# Redesigning a nanobody against an IS402-like protein

The target is an insertion element IS402-like domain-containing protein from Candidatus Roizmanbacteria.

Target sequence: MYDITKLVSKKVFEKLIKLLPTPKQQRRGRKRIGKKALLNGILQVLVNGVVWRKVTYCGCGYASCWRYFQELQRRGKLKLI

Starting nanobody, numbered sequentially along the chain: QVQLVESGGGLVQAGGSLRLSCAASGLPSDEGIYGWFRQAPGKEREFVAAIIFGLVTSYADSVKGRFTISRDNSKNTQYLQMNSLKPEDTAVYYCAARALGRGGPGGARSYWGQGTQVTVSS

This is the structural model for those sequences.
Amino acid sequence: MYDITKLVSKKVFEKLIKLLPTPKQQRRGRKRIGKKALLNGILQVLVNGVVWRKVTYCGCGYASCWRYFQELQRRGKLKLI
Amino acid sequence: QVQLVESGGGLVQAGGSLRLSCAASGLPSDEGIYGWFRQAPGKEREFVAAIIFGLVTSYADSVKGRFTISRDNSKNTQYLQMNSLKPEDTAVYYCAARALGRGGPGGARSYWGQGTQVTVSS
């Protein structure tokens, strides 16, 4: 039985990484947080149903993943124009 | 409260085209995973096409090159353009969305439409 959540395969993940915009991130502290880590956190929520506060492995905590998702929502609308 | 409504189904001859629409209302967020599934009589529901974040498309092998999924976030509507239709494409087509809550319990939810019949005659 097909579930829409199974549609994000490894190949889809890699394509998303190449097409997604560069996150607006501060580099202060540790290394700059890459799209791969941020997308992984977002997909924990979107695909696996994890609540934002319980997202693991994001490189800096869940807030950066949440903030990047909010930015994608705004950019998604603008890119469609 | 969340509704996904399919339209554009009908009867068409083999080799013909149809364009399905799925209008959504009440979705908690604009970005997510959007897709089309179909179910023929006596068979399990199968994946047809998906568009992820409006950027990446994915298709079942049986429809690649013939079907195109697209989405207009400003209208909360997704489309499935079906060309070169074959009798084996006959099925009820369902649109689906996987979207994140803005201020809800924080998890994503899957939403399904009621389905629209597509019949392809030879």

All structures and binding outcomes here are computed rather than measured.

## D30I/G107P

In the binder's CDR1, D30 forms a salt bridge with target K77, while G107 in CDR3 grazes target V50 and V51. Once D30I/G107P is made, the binder is predicted to grip more tightly than the starting design.

I30 rests against target K77, and its backbone hydrogen-bonds to target Q73. P107 makes little contact but may stiffen its loop. Either substitution could be responsible, and both carry forward.

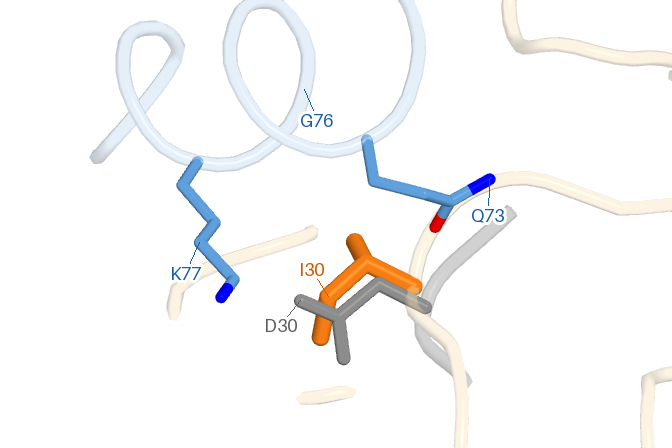
D30I beside target Q73, G76 and K77, with the old side chain gray, the new one orange and target residues blue. These views use one predicted model apiece and draw its polar contacts as dashes; the text goes by what most predictions agree on, which may be fewer bonds.

## G32I/G104P

Binder G32 and G104 brush target L46 and W66, respectively. Replacing both barely moves predicted binding, so the best design so far stands.

I32 settles against target L46 and F69, but the binder shifts and its I30 loses target Q73 and K77. The gains and losses may cancel.

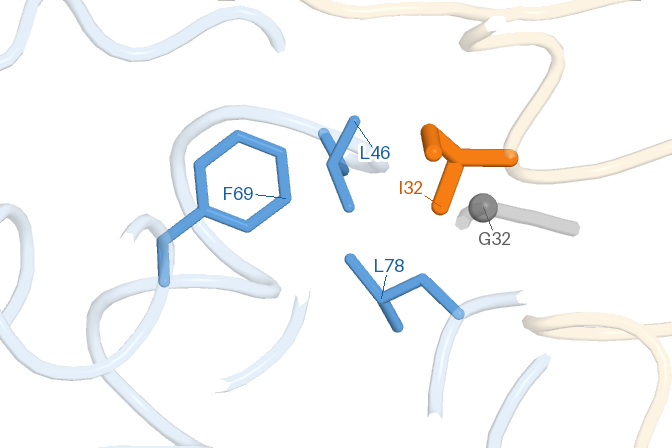
G32I with target L46, F69 and L78.

## E31P/F53Y

Binder E31 contacts target G76 and makes a backbone hydrogen bond to Q73, while CDR2's F53 lies against target L16 and L46. Introducing E31P/F53Y sharply decreases predicted affinity.

No reliable binding arrangement emerges, so contacts cannot explain the result. Proline might distort CDR1, or tyrosine's hydroxyl might suit the greasy patch poorly.

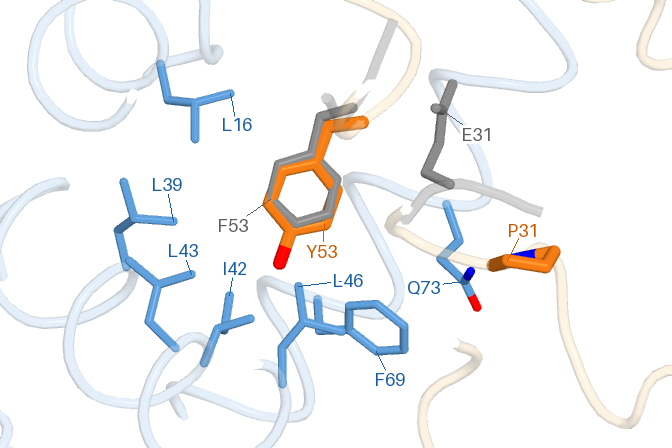
E31P and F53Y with target residues including L16, L46, F69 and Q73.

## S29Y

S29, in the binder's CDR1, only skims target F69 and Q73. The S29Y variant is predicted to bind more avidly than the best design so far.

Y29 lies against target W66, F69 and Q73. Its broad ring probably covers an aromatic surface that serine is too small to use. S29Y is kept.

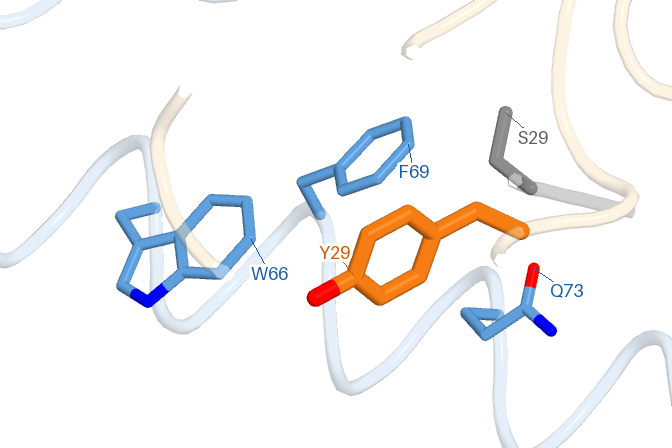
S29Y with target W66, F69 and Q73.

## I30N/F53A

Binder I30 meets target Q73, G76 and K77, and binder F53 covers target L16 and L46. In mutant I30N/F53A, modelled binding is greatly diminished.

N30 adds a hydrogen bond to target Q73 but gives up the neighboring packing, and A53 scarcely reaches target L16. Lost hydrophobic contact is a plausible cause, though neither substitution is tested alone.

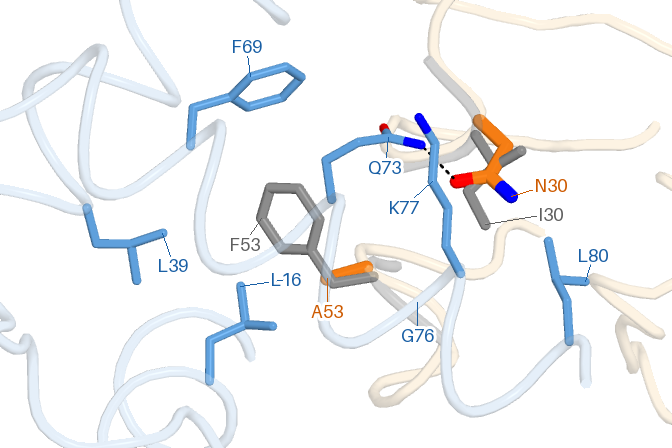
I30N and F53A with target residues including L16, Q73, G76 and K77.

## L55M

L55, in the binder's CDR2, nestles against target L19 and L20. The L55M variant is predicted to be a worse binder than the best design so far.

M55 reaches the same leucines, although some CDR1 contacts disappear. Branched leucine may fit this patch better than the more flexible methionine.

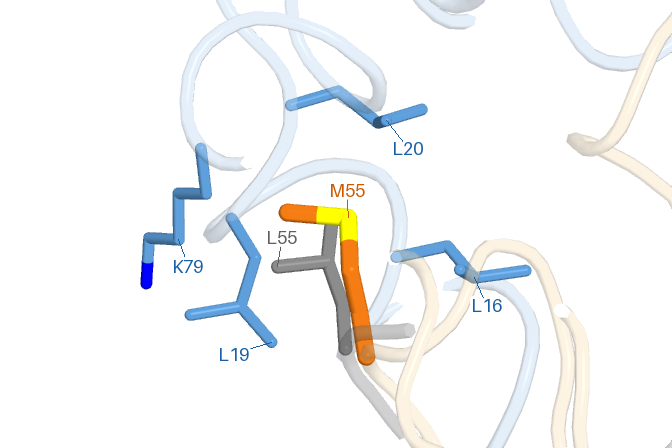
L55M with target L16, L19, L20 and K79.

## L55G

This candidate puts glycine in place of the same binder leucine, next to target L19 and L20. Once L55G is made, the binder is expected to grip far more loosely than the best design so far.

The binder shifts, leaving G55 faintly touching target K79, L80 and I81 and pulling binder Y29 off its patch. The leucine appears to be a hydrophobic anchor.

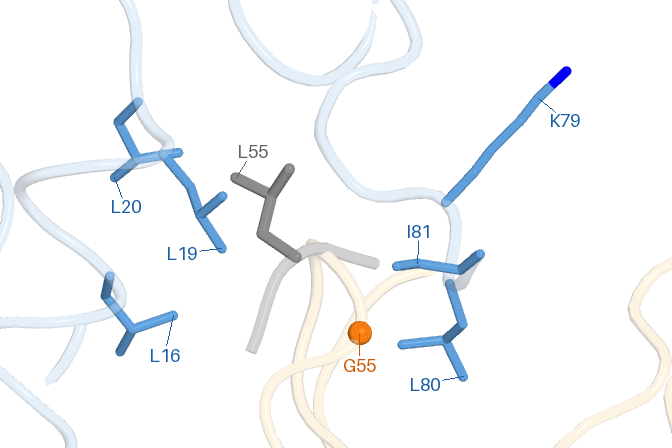
L55G with target L16, L19, L20, K79, L80 and I81.

## R98N

In CDR3, binder R98 lies along target I4, T5 and L46 and hydrogen-bonds to the L46 backbone. R98N is worth a look because it severely impairs predicted binding.

N98 retains the hydrogen bond but loses the packing, and the binder moves. This suggests that arginine's long side chain matters beyond its polar tip.

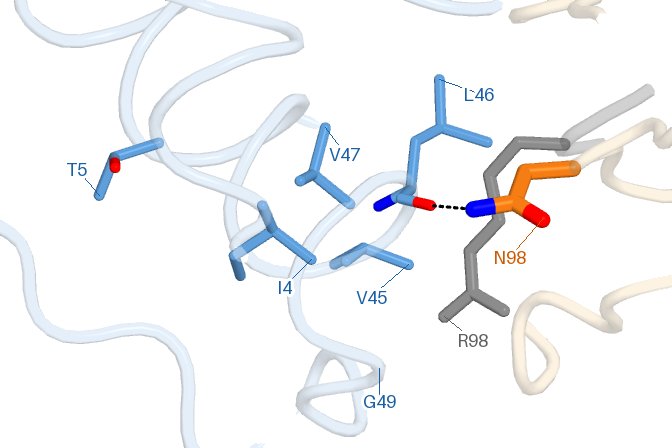
R98N with target residues including I4, T5, L46 and V47.

## S110K

Binder S110, also in CDR3, lightly touches target I4 and T5. Introducing S110K greatly decreases computed affinity.

K110 only grazes target M1, and the repositioned binder loses Y29's contacts with target W66, F69 and Q73. A long, charged side chain may be hard to accommodate beside the target's N-terminus.

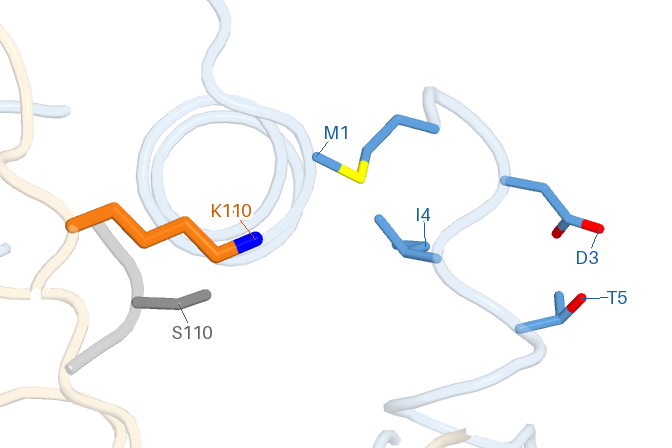
S110K with target M1, D3, I4 and T5.

## F53L

Binder F53 presses its ring against target L16 and L46. The F53L variant is predicted to bind more avidly than the best design so far.

L53 holds on to only L16 of that pair. Elsewhere, binder L55 also reaches target L16, and binder R98 gains a hydrogen bond to the backbone of target V47. A smaller but still hydrophobic side chain may let the surrounding interface settle. F53L carries forward.

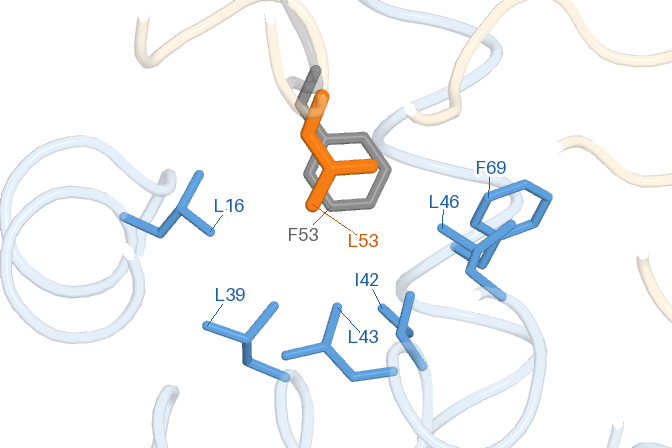
F53L with target residues including L16, L39 and L46.

## A108P

A108, in the binder's CDR3, sits against target L46. In mutant A108P, predicted binding is diminished.

P108 touches more of the target, spanning V45, L46 and G49, but binder P107 loses target V51. Consecutive prolines may constrain the loop awkwardly.

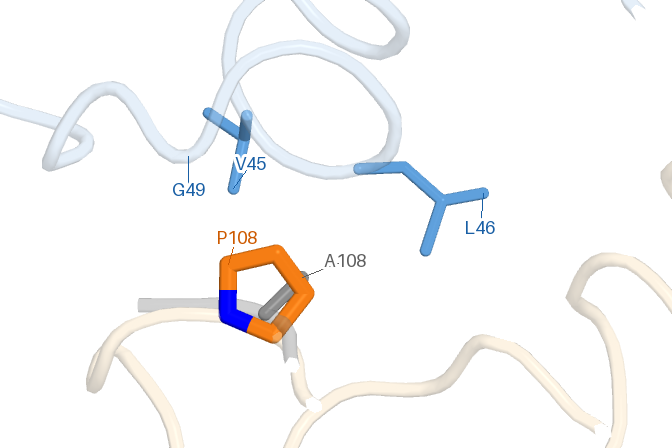
A108P with target V45, L46 and G49.

## S110F

Binder S110 now makes glancing contact with target D3, I4 and T5. The S110F variant is modelled as a worse binder than the best design so far.

F110 leans on target M1 and I4, while binder Y29 loses target F69 and binder I30 loses its backbone hydrogen bond. As with lysine, added bulk here seems to unsettle CDR1.

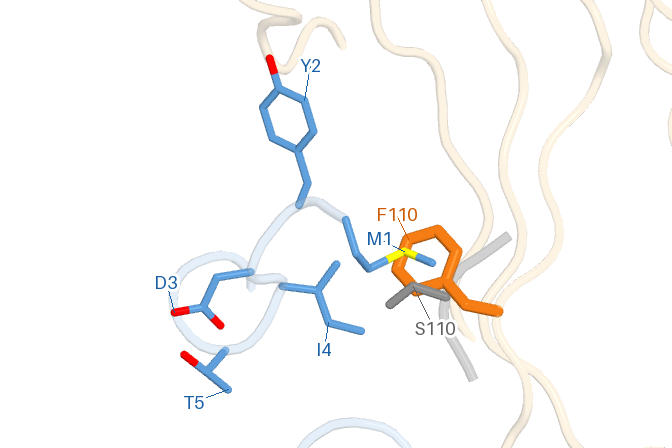
S110F with target M1, Y2, D3, I4 and T5.

## G32V/R102P

Binder G32 just reaches target L46, and R102 in CDR3 has no lasting target contact. Introducing G32V/R102P steeply lowers predicted affinity.

V32 rests on target L46 and P102 stays unengaged, while binder L100 and P107 lose target W52 and V51, respectively. Proline may reshape CDR3, but its effect cannot be separated from valine's.

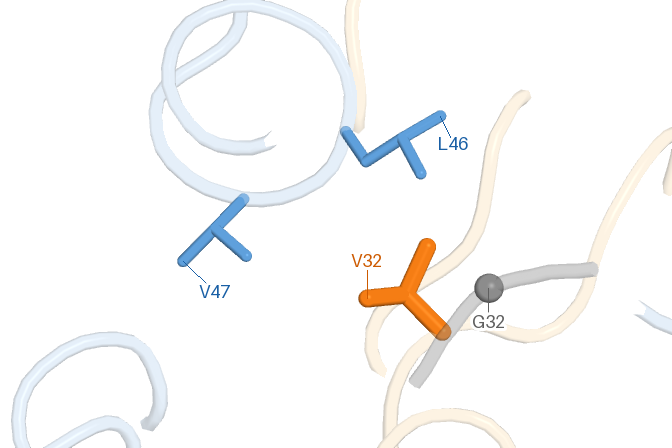
G32V with target L46 and V47.

## G32F/G35L

The binder's CDR1 glycines G32 and G35 skim target L46 and I4, respectively. G32F/G35L badly impairs modelled binding.

F32 meets target L46 and L35 meets target L7, but the binder shifts and its Y29 leaves target F69 and Q73. Together, the larger side chains may wedge it out of position.

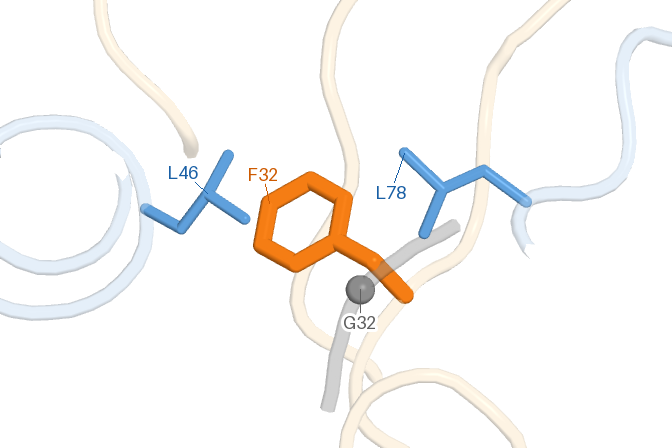
G32F with target L46 and L78.

## I30Q/A96I

Binder I30 contacts target Q73, G76 and K77, while CDR3's A96 brushes target I4. The I30Q/A96I variant is expected to bind about as well as the best design so far, and is not kept.

Q30 trades packing for an extra hydrogen bond to target Q73. I96 picks up target Y2, while the binder's framework residue F37 loses target D3 and I4. These exchanges may balance.

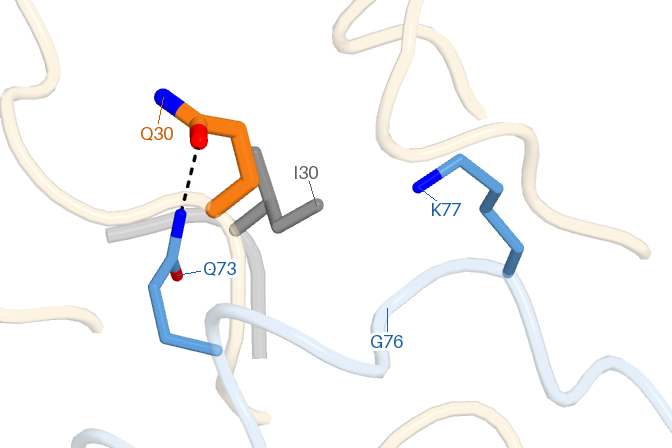
I30Q with target Q73, G76 and K77.

## I52F

In CDR2, binder I52 rests against target V12 and L16. In mutant I52F, predicted binding is roughly preserved, and isoleucine stays.

F52 keeps both contacts and extends to target L7 and V8, but binder I30 loses target Q73 and G76. The ring seems to fit, with an offsetting cost in CDR1.

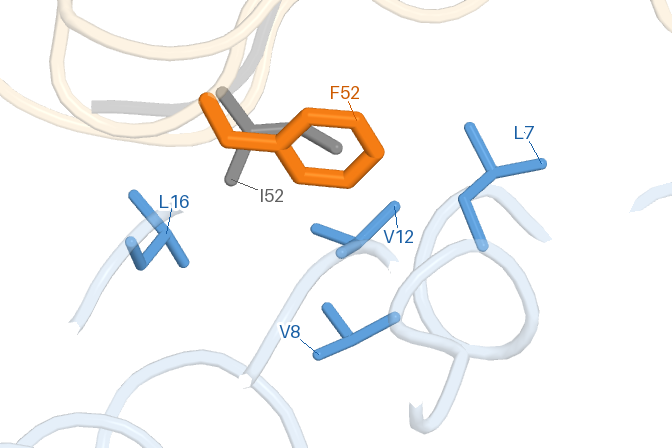
I52F with target L7, V8, V12 and L16.

## S29Y/D30I/F53L/G107P

The best design overall combines these four substitutions. It is predicted to bind far better than the starting nanobody, with moderate confidence in the modelled interface.

Final sequence: QVQLVESGGGLVQAGGSLRLSCAASGLPYIEGIYGWFRQAPGKEREFVAAIILGLVTSYADSVKGRFTISRDNSKNTQYLQMNSLKPEDTAVYYCAARALGRGGPGPARSYWGQGTQVTVSS

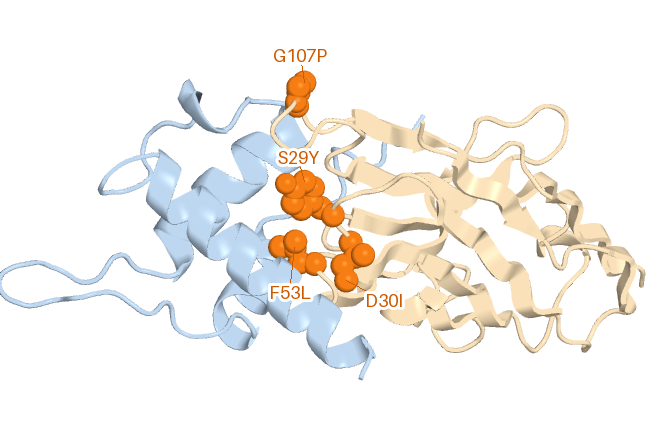
The final complex, with the target pale blue, the binder pale orange and the substituted side chains as orange spheres.

## What this target wants from a binder

The predictions favor a largely hydrophobic interface. In CDR2, binder I52, L53, L55 and V56 cover the target's V12, L16, L19 and L20. Leucine is preferred over phenylalanine at 53 and over methionine or glycine at 55, while 52 tolerates a ring.

In CDR1, they favor tyrosine at 29, against target F69 and Q73, with the backbones of binder I30 and E31 hydrogen-bonding to that same glutamine. In CDR3, arginine at 98 supplies both packing and hydrogen bonds to the backbone of target L46 and V47. Binder I30 and P107 are supported only as a pair.

The predictions argue against shortening binder L55 or R98, putting a large residue at 110, or adding a proline at 108. E31P/F53Y, I30N/F53A, G32V/R102P and G32F/G35L are also disfavored as pairs. Extra contact at one position often comes with losses elsewhere, so the side chains to favor are those that fit while leaving CDR1 seated on the target.